# Interface substitutions in a minibinder against a YbaK/prolyl-tRNA synthetase associated region

The target is a bacterial YbaK/prolyl-tRNA synthetase associated region.

Target sequence: MNDIYKILKDLGISFKEYNHPAVFTVEEALLHKGEIDGAKIKNLFLRNKKGDKHFLFITDAFKDIDLKKLSEVTGERKLGFASLERLQKYLKLTPGSVSPLGIINDVSKEVTILLDKELLYNNDKLNFHPNINTSTIQISKDDFYKFLRWAGNEVKEIEI

Starting binder sequence: MDLFEDDEDRIRFAERALMYGVTKEEEDILFDIQEDYIYYGLPFTKEQKDFLRRLKRRLRRYGV

The two are predicted to dock like this:
Amino acid sequence: MNDIYKILKDLGISFKEYNHPAVFTVEEALLHKGEIDGAKIKNLFLRNKKGDKHFLFITDAFKDIDLKKLSEVTGERKLGFASLERLQKYLKLTPGSVSPLGIINDVSKEVTILLDKELLYNNDKLNFHPNINTSTIQISKDDFYKFLRWAGNEVKEIEI
Amino acid sequence: MDLFEDDEDRIRFAERALMYGVTKEEEDILFDIQEDYIYYGLPFTKEQKDFLRRLKRRLRRYGV
Repeated sequence: MNDIYKILKDLGISFKEYNHPAVFTVEEALLHKGEIDGAKIKNLFLRNKKGDKHFLFITDAFKDIDLKKLSEVTGERKLGFASLERLQKYLKLTPGSVSPLGIINDVSKEVTILLDKELLYNNDKLNFHPNINTSTIQISKDDFYKFLRWAGNEVKEIEI
Repeated sequence: MDLFEDDEDRIRFAERALMYGVTKEEEDILFDIQEDYIYYGLPFTKEQKDFLRRLKRRLRRYGV
């Protein structure tokens, strides 16, 4: 029931939108179009070993991720990928459409956003799905931070 | 006839498989597999390899 487009409009966030067939990977869709500038991002939905904490890790689509190092930097014991059932429970998202914008579905603010500093240093525009896999939107880095502050979930900027 | 090239291929599949409708029991096994490989550097056991082979066959229709 959340209306991400209304939220972006109410926050005064300008965006470009690209409509395309459903695609399971953001990387494949961005390569196919060839002309979308800014960062191609990926989102990893993670949990701790106990399974009582969940994280959305936002990083560059082409970056290899060392989960062991990520666990060390965050202080979380033995991070691993969370299941589709957990993704649907906490963020109401489907495979191929995971995005930081899905955080609006986390009304209890239980999911922590882990934000890769390298991504933000290297790029001034970010491309991601607006909770559906047939669209990609592009917003500025500054407007992305504005959205995160509005959403209210914990955000940890990490160096990895 | 191996469905996997090596252990790196196995762990990448285990990570992907979590997004394609695994059972609760399968999720627990997949998490243990991640823990063993990533944090303890353990080779995959025969049982783990057999589990992943069966799961890959079941998920083949999704292109996993």

None of these binders has been made or assayed, so all structures and binding effects are predictions.

## Helix 2 along the target's loops and helices

The first step applies Q34F to the starting design, whose Gln34 hydrogen-bonds to the backbone of target Phe81. The substitution is predicted to weaken binding, so the start remains the running best. The new ring rests against Phe81 but cannot supply that bond, which likely contributes to the loss. Binder Ile38 also leaves target Leu67 and Lys68.

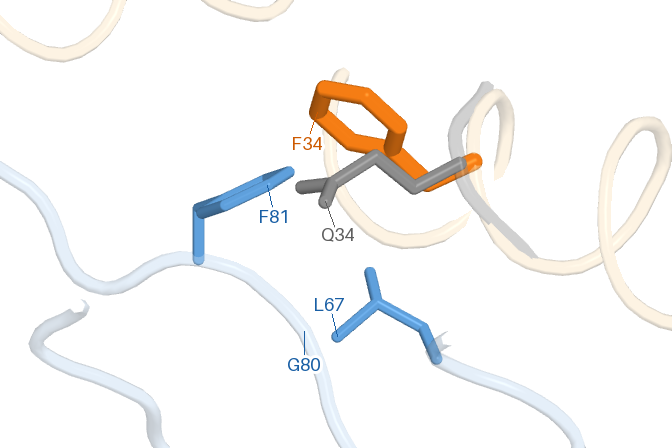
Q34F, with the old side chain in gray, the new one in orange, and target Leu67, Gly80 and Phe81 in blue. Each close-up shows one of several predicted models, with close polar atoms joined by dashes; the description keeps to bonds found in a majority of the models.

E27K reverses the charge of binder Glu27, which forms salt bridges with target Arg47 and Arg86, touches Ser83 and lies near the like-charged Glu85. A large predicted loss follows. The variant cannot be placed reliably on the target, plausibly because lysine repels the arginines that glutamate attracts.

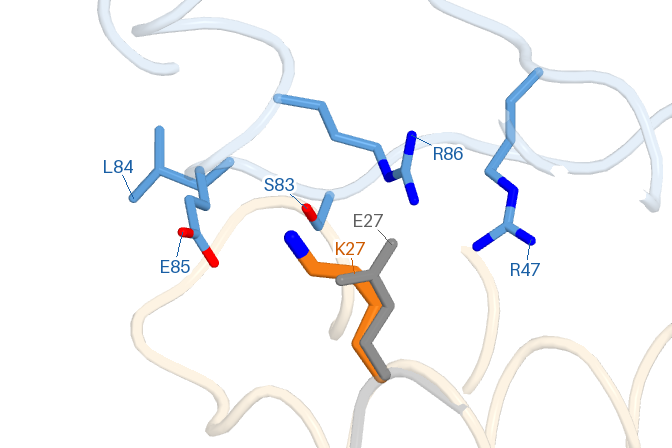
E27K overlaid on the earlier pose, with target Arg47, Glu85 and Arg86.

Y39F removes the hydroxyl of binder Tyr39, which hydrogen-bonds to target Ser71 and the backbones of Leu67 and Leu79 while its ring contacts Lys68, Ser71 and Lys78. The variant underperforms in silico. Phe39 keeps the ring contacts, pointing to the missing hydrogen bonds as the main cost, although binder Ile38 also loses target Lys68.

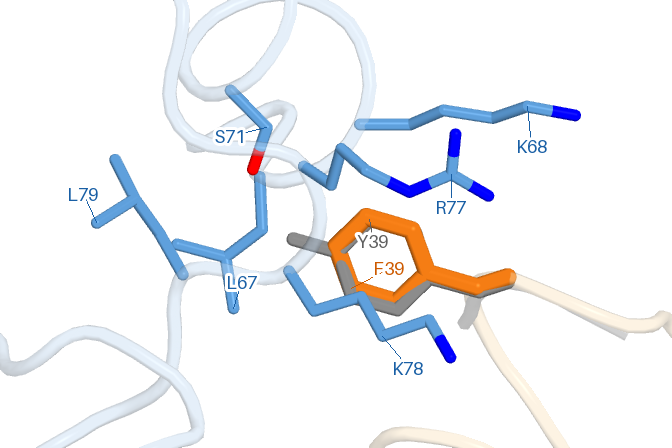
Y39F among target Leu67, Lys68, Ser71, Lys78 and Leu79.

E27I puts a branched hydrocarbon where binder Glu27 pairs with target Arg47 and Arg86. It is predicted to be severely damaging, and no dependable pose emerges. Since isoleucine is neutral, losing the salt bridges may be enough to upset the interface without any repulsion.

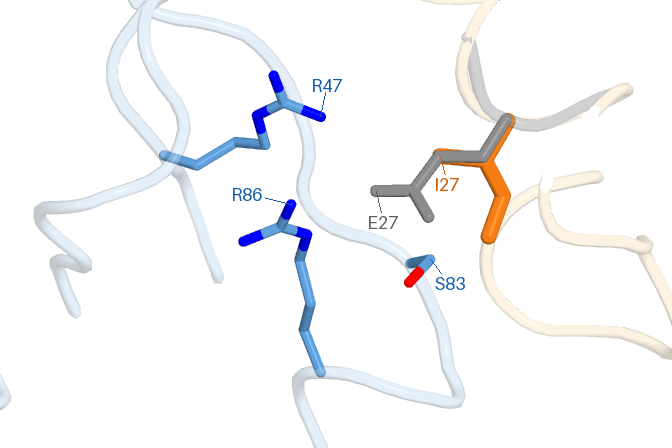
E27I superposed on the earlier pose, beside target Arg47, Ser83 and Arg86.

E27Y offers the same target arginines an aromatic ring and a hydroxyl in place of binder Glu27. Predicted binding weakens sharply, and the binder's placement is uncertain. Tyrosine can hydrogen-bond, but like lysine and isoleucine it lacks the negative charge that this site appears to need.

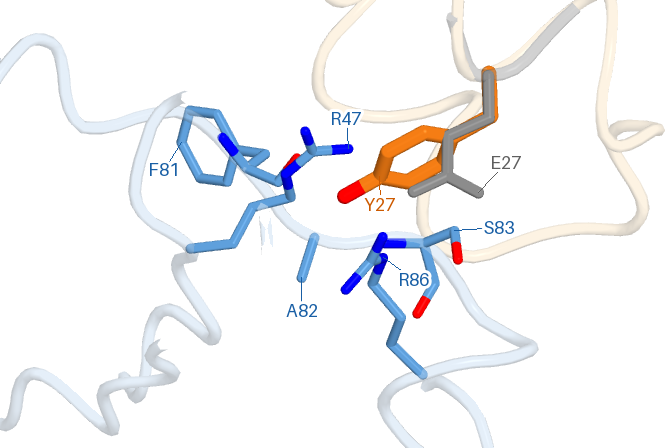
E27Y laid onto the earlier pose, near target Arg47, Phe81 and Arg86.

## Both helices around target Phe81

L18Q alters helix 1, where binder Leu18 lies against target Phe81 and Ser83 and shares a backbone-to-backbone hydrogen bond with Leu84. The result is a predicted loss. The pose shifts: Gln18 meets target Leu44 and Phe81 without that bond, and binder Tyr40 leaves target Lys78. New contacts, including a salt bridge from binder Arg12 to target Asp64, apparently cannot make up for leucine's nonpolar fit.

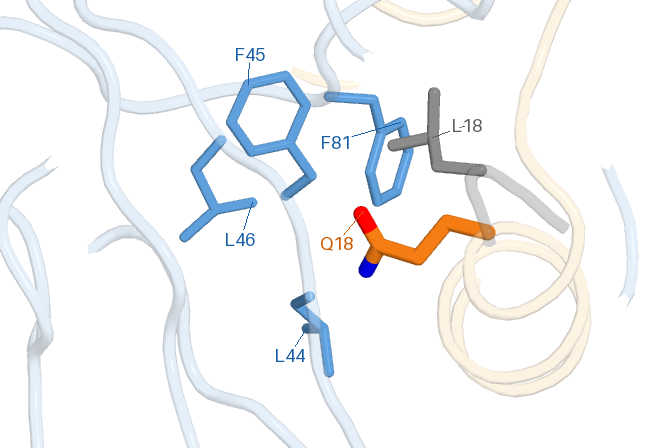
L18Q with the old binder laid onto the new pose, near target Leu44 and Phe81.

Q34R gives a longer, positive side chain to binder position 34, where glutamine bonds to the backbone of target Phe81. This variant underperforms badly in silico and has no trustworthy pose. Arginine may be too long to reproduce the bond, and its charge may suit this lysine-rich surface poorly.

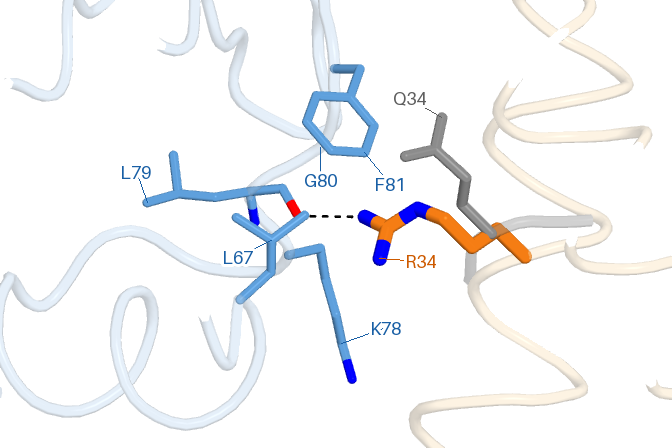
Q34R with target Leu67, Lys78, Gly80 and Phe81.

F31M replaces the ring of binder Phe31, which sits against target Arg47, Lys49 and Gly80. The substitution is predicted to be damaging. Met31 retains only Arg47, and binder Gln34 loses its backbone hydrogen bond while binder Ile38 and Tyr39 lose some packing. A broad, rigid ring probably seats helix 2 better than a flexible chain.

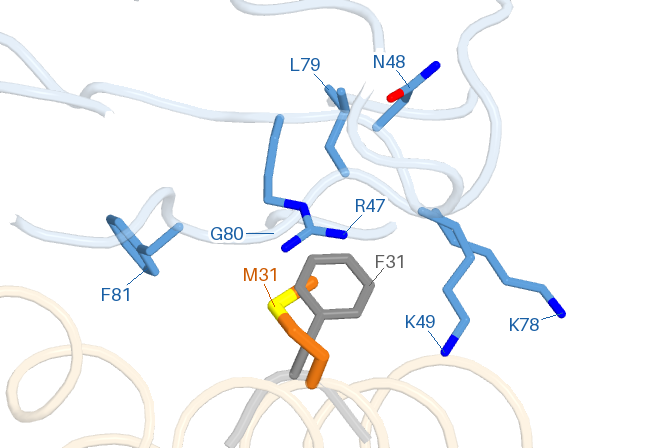
F31M beside target Arg47, Lys49, Gly80 and Phe81.

M19H changes binder Met19, a helix 1 residue in contact with target Ser83, Leu84 and Pro95. Binding is predicted to weaken. His19 only grazes Leu84 and Pro95, suggesting that a shorter, polar ring fills this largely nonpolar patch less well.

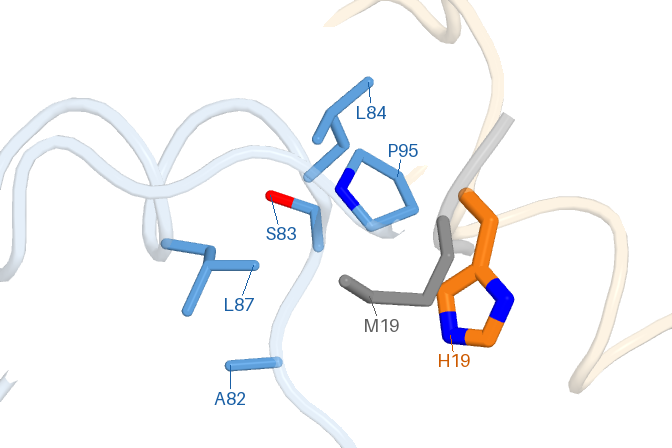
M19H near target Ser83, Leu84 and Pro95.

Y39E puts a carboxylate in place of binder Tyr39, which contacts target Lys68 and Lys78 and bonds to Ser71 and the nearby backbone. The predicted loss is large, with no reliable pose to inspect. The lysines might seem to invite an acid, but charge apparently cannot replace the ring and its well-placed hydroxyl.

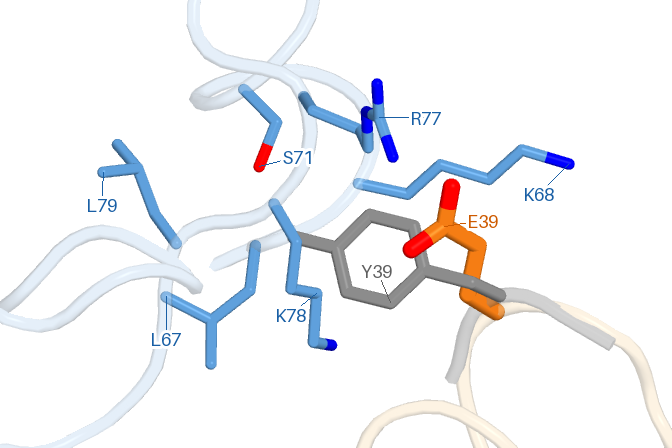
Y39E among target Leu67, Lys68, Ser71, Lys78 and Leu79.

F31N trades the binder ring lying on target Arg47, Lys49 and Gly80 for a small amide. It is predicted to weaken binding greatly, and the complex cannot be modelled with confidence. Asparagine likely offers too little surface to span these residues, even less than methionine.

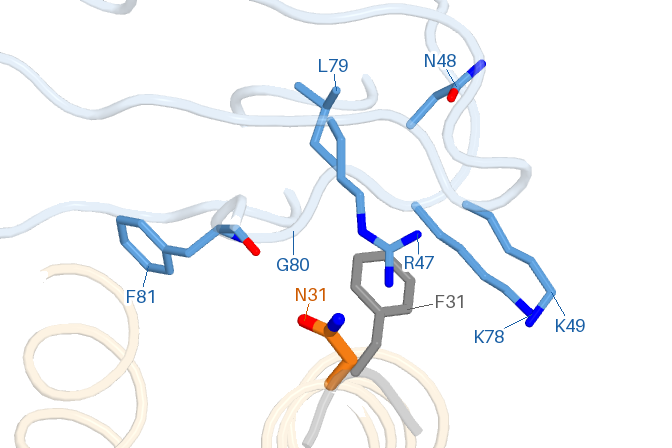
F31N with target Arg47, Lys49 and Gly80.

M19R brings a charge to the binder position that meets target Ser83, Leu84 and Pro95. The variant underperforms in silico, leaving the starting design as the running best. Arg19 merely brushes Leu84 and, as with histidine, binder Ile38 loses target Leu67. Length alone seems insufficient without methionine's nonpolar character.

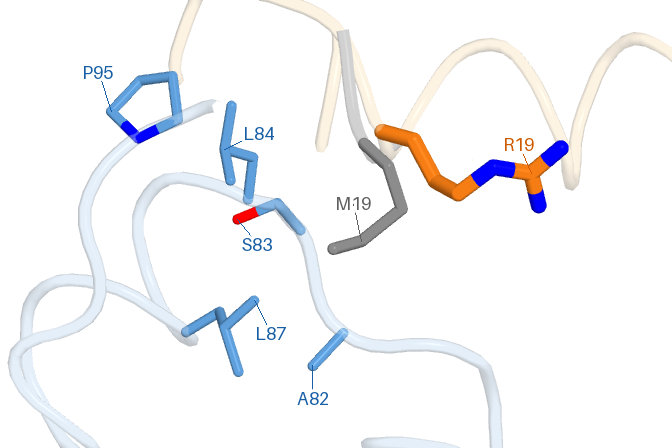
M19R beside target Ser83, Leu84 and Pro95.

## Helix 2 facing target Arg47 and Leu67

F31Y adds a hydroxyl to binder Phe31, the ring against target Arg47, Lys49 and Gly80. It is predicted to strengthen binding and is carried forward in the new running best. Tyr31 keeps Arg47 and Lys49 and hydrogen-bonds to the backbone of target Lys78. That bond probably outweighs the packing lost with Gly80 and between binder Tyr40 and Lys78.

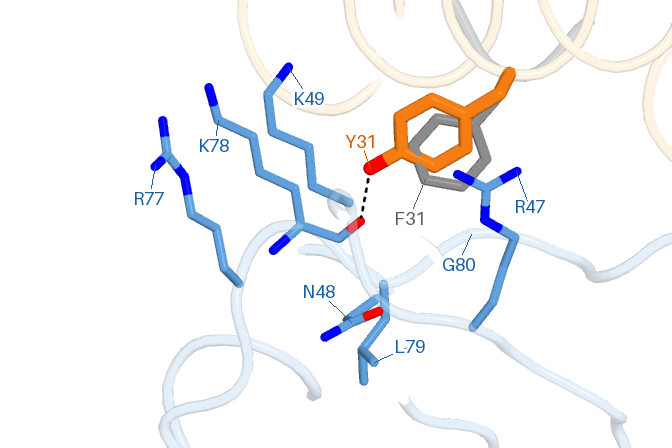
F31Y with target Arg47, Lys49, Lys78 and Gly80.

Y31H shrinks the ring of binder Tyr31, which now touches target Arg47 and Lys49 and bonds to the Lys78 backbone. Against the running best, this is a large predicted loss. His31 keeps Arg47 and bonds instead to the backbone of target Phe81, while binder Gln34 loses its own bond there. The smaller ring seems unable to reach across the site.

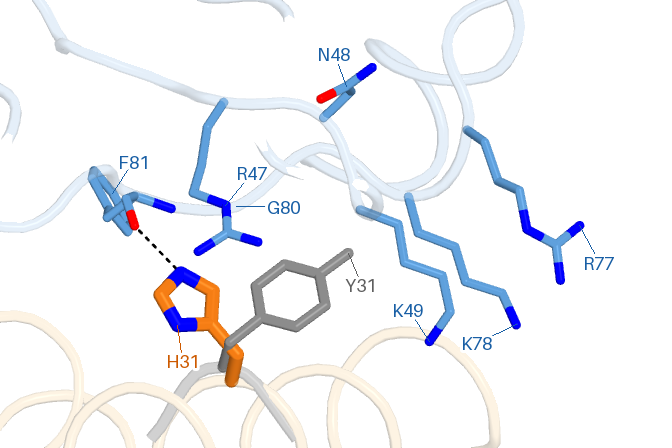
Y31H near target Arg47, Lys49, Lys78 and Phe81.

I38Q introduces an amide at binder Ile38, which leans on target Leu67 and Lys68. Weaker binding is predicted. Gln38 makes only glancing contact with either, and binder Gln34 loses target Gly80. A branched hydrocarbon is probably the better match for leucine and the nonpolar stem of lysine.

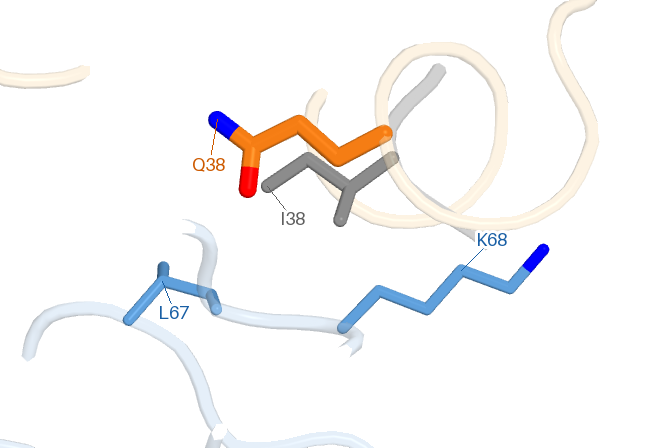
I38Q beside target Leu67 and Lys68.

Y31L places an aliphatic side chain where binder Tyr31 engages target Arg47, Lys49 and Lys78. It underperforms by a wide margin in silico. Leu31 touches only Arg47, and binder Gln34 again loses its backbone bond. Taken together, the variants at position 31 suggest that a full six-membered aromatic ring matters more than hydrophobicity alone.

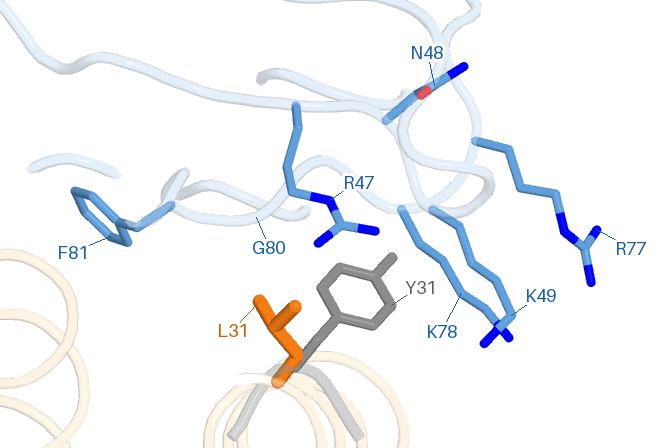
Y31L with target Arg47, Lys49, Lys78 and Phe81.

## Contacts at target Phe81 and Lys78

L18R makes binder Leu18 long and charged where it meets target Phe81 and Ser83 and bonds through its backbone to Leu84. The substitution is predicted to be highly damaging, and no convincing pose results. As with glutamine, a polar side chain may disturb the close packing that lets the backbones pair.

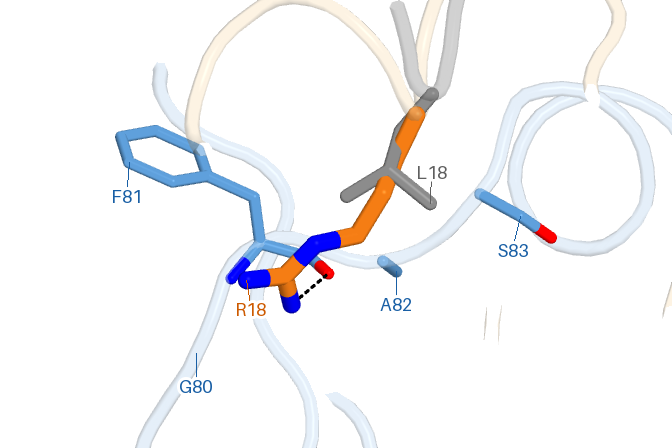
L18R near target Phe81, Ala82 and Ser83.

Y40I removes the ring and hydroxyl of binder Tyr40, which hydrogen-bonds to target Lys78 in the running best. Predicted binding falls steeply. Ile40 has no persistent target contact, binder Gln34 loses its backbone bond, and binder Ile38 leaves target Leu67. Despite added packing by binder Met19 and Tyr31, the shorter side chain seems to leave this end of helix 2 poorly anchored.

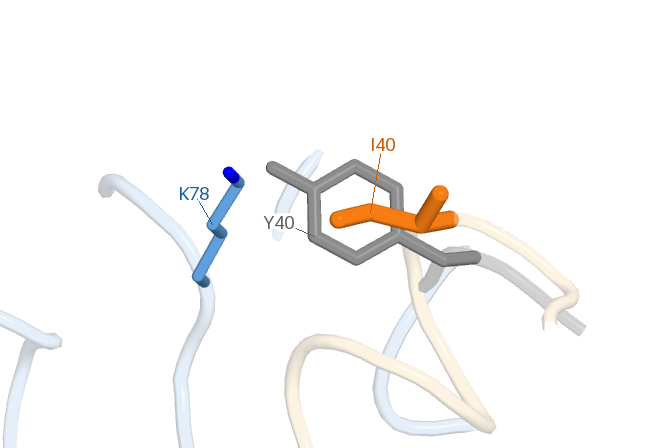
Y40I beside target Lys78.

E15I exchanges the acid of binder Glu15, which rests on target Phe81 from helix 1, for a branched hydrocarbon. The variant outperforms the running best in silico and replaces it. Ile15 touches the same residue, so the contacts alone do not explain the gain. A nonpolar side chain may simply be a better neighbor for the phenyl ring than a carboxylate, which prefers water.

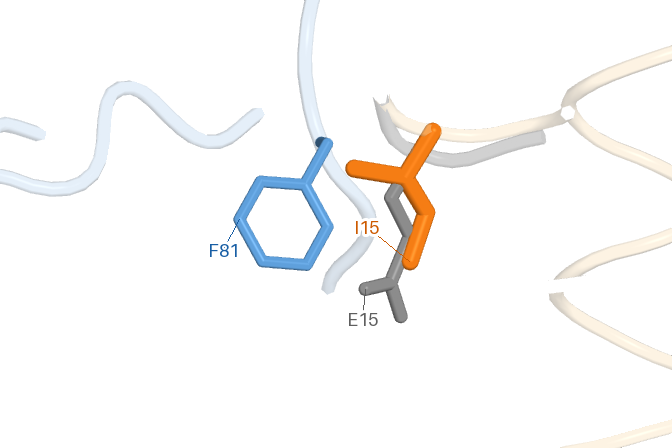
E15I beside target Phe81.

## The whole interface

The best design overall is E15I/F31Y. It is predicted to bind far better than the start, and its interface is modelled with confidence.

Final binder sequence: MDLFEDDEDRIRFAIRALMYGVTKEEEDILYDIQEDYIYYGLPFTKEQKDFLRRLKRRLRRYGV

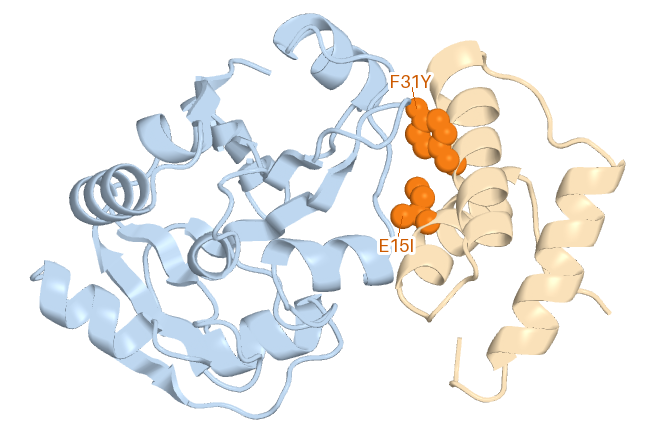
The final complex, with the target in pale blue, the binder in pale orange and the E15I/F31Y side chains as orange spheres.

On binder helix 1, the predictions favor nonpolar side chains: Ile15 and Leu18 against target Phe81, and Met19 against target Leu84 and Pro95. On helix 2, they favor an acid at position 27 for target Arg47 and Arg86, and a hydrophobic residue at 38 for target Leu67.

They also favor side chains that hydrogen-bond to the target's backbone: binder Tyr31 to target Lys78, Gln34 to target Phe81, and Tyr39 to target Leu67 and Leu79. Binder Tyr40 adds a further bond to Lys78. Binder Glu35 forms salt bridges with target Lys49 and Lys78, although no step tests its importance.

The predictions disfavor polar or charged residues at binder positions 15, 18, 19 and 38, loss of the acid at 27, smaller or nonaromatic residues at 31, bulky replacements at 34, and removal of tyrosine at 39 or 40. Charge matching alone seems a poor guide, as an acid near the target's lysines does not stand in for a ring that both packs and hydrogen-bonds.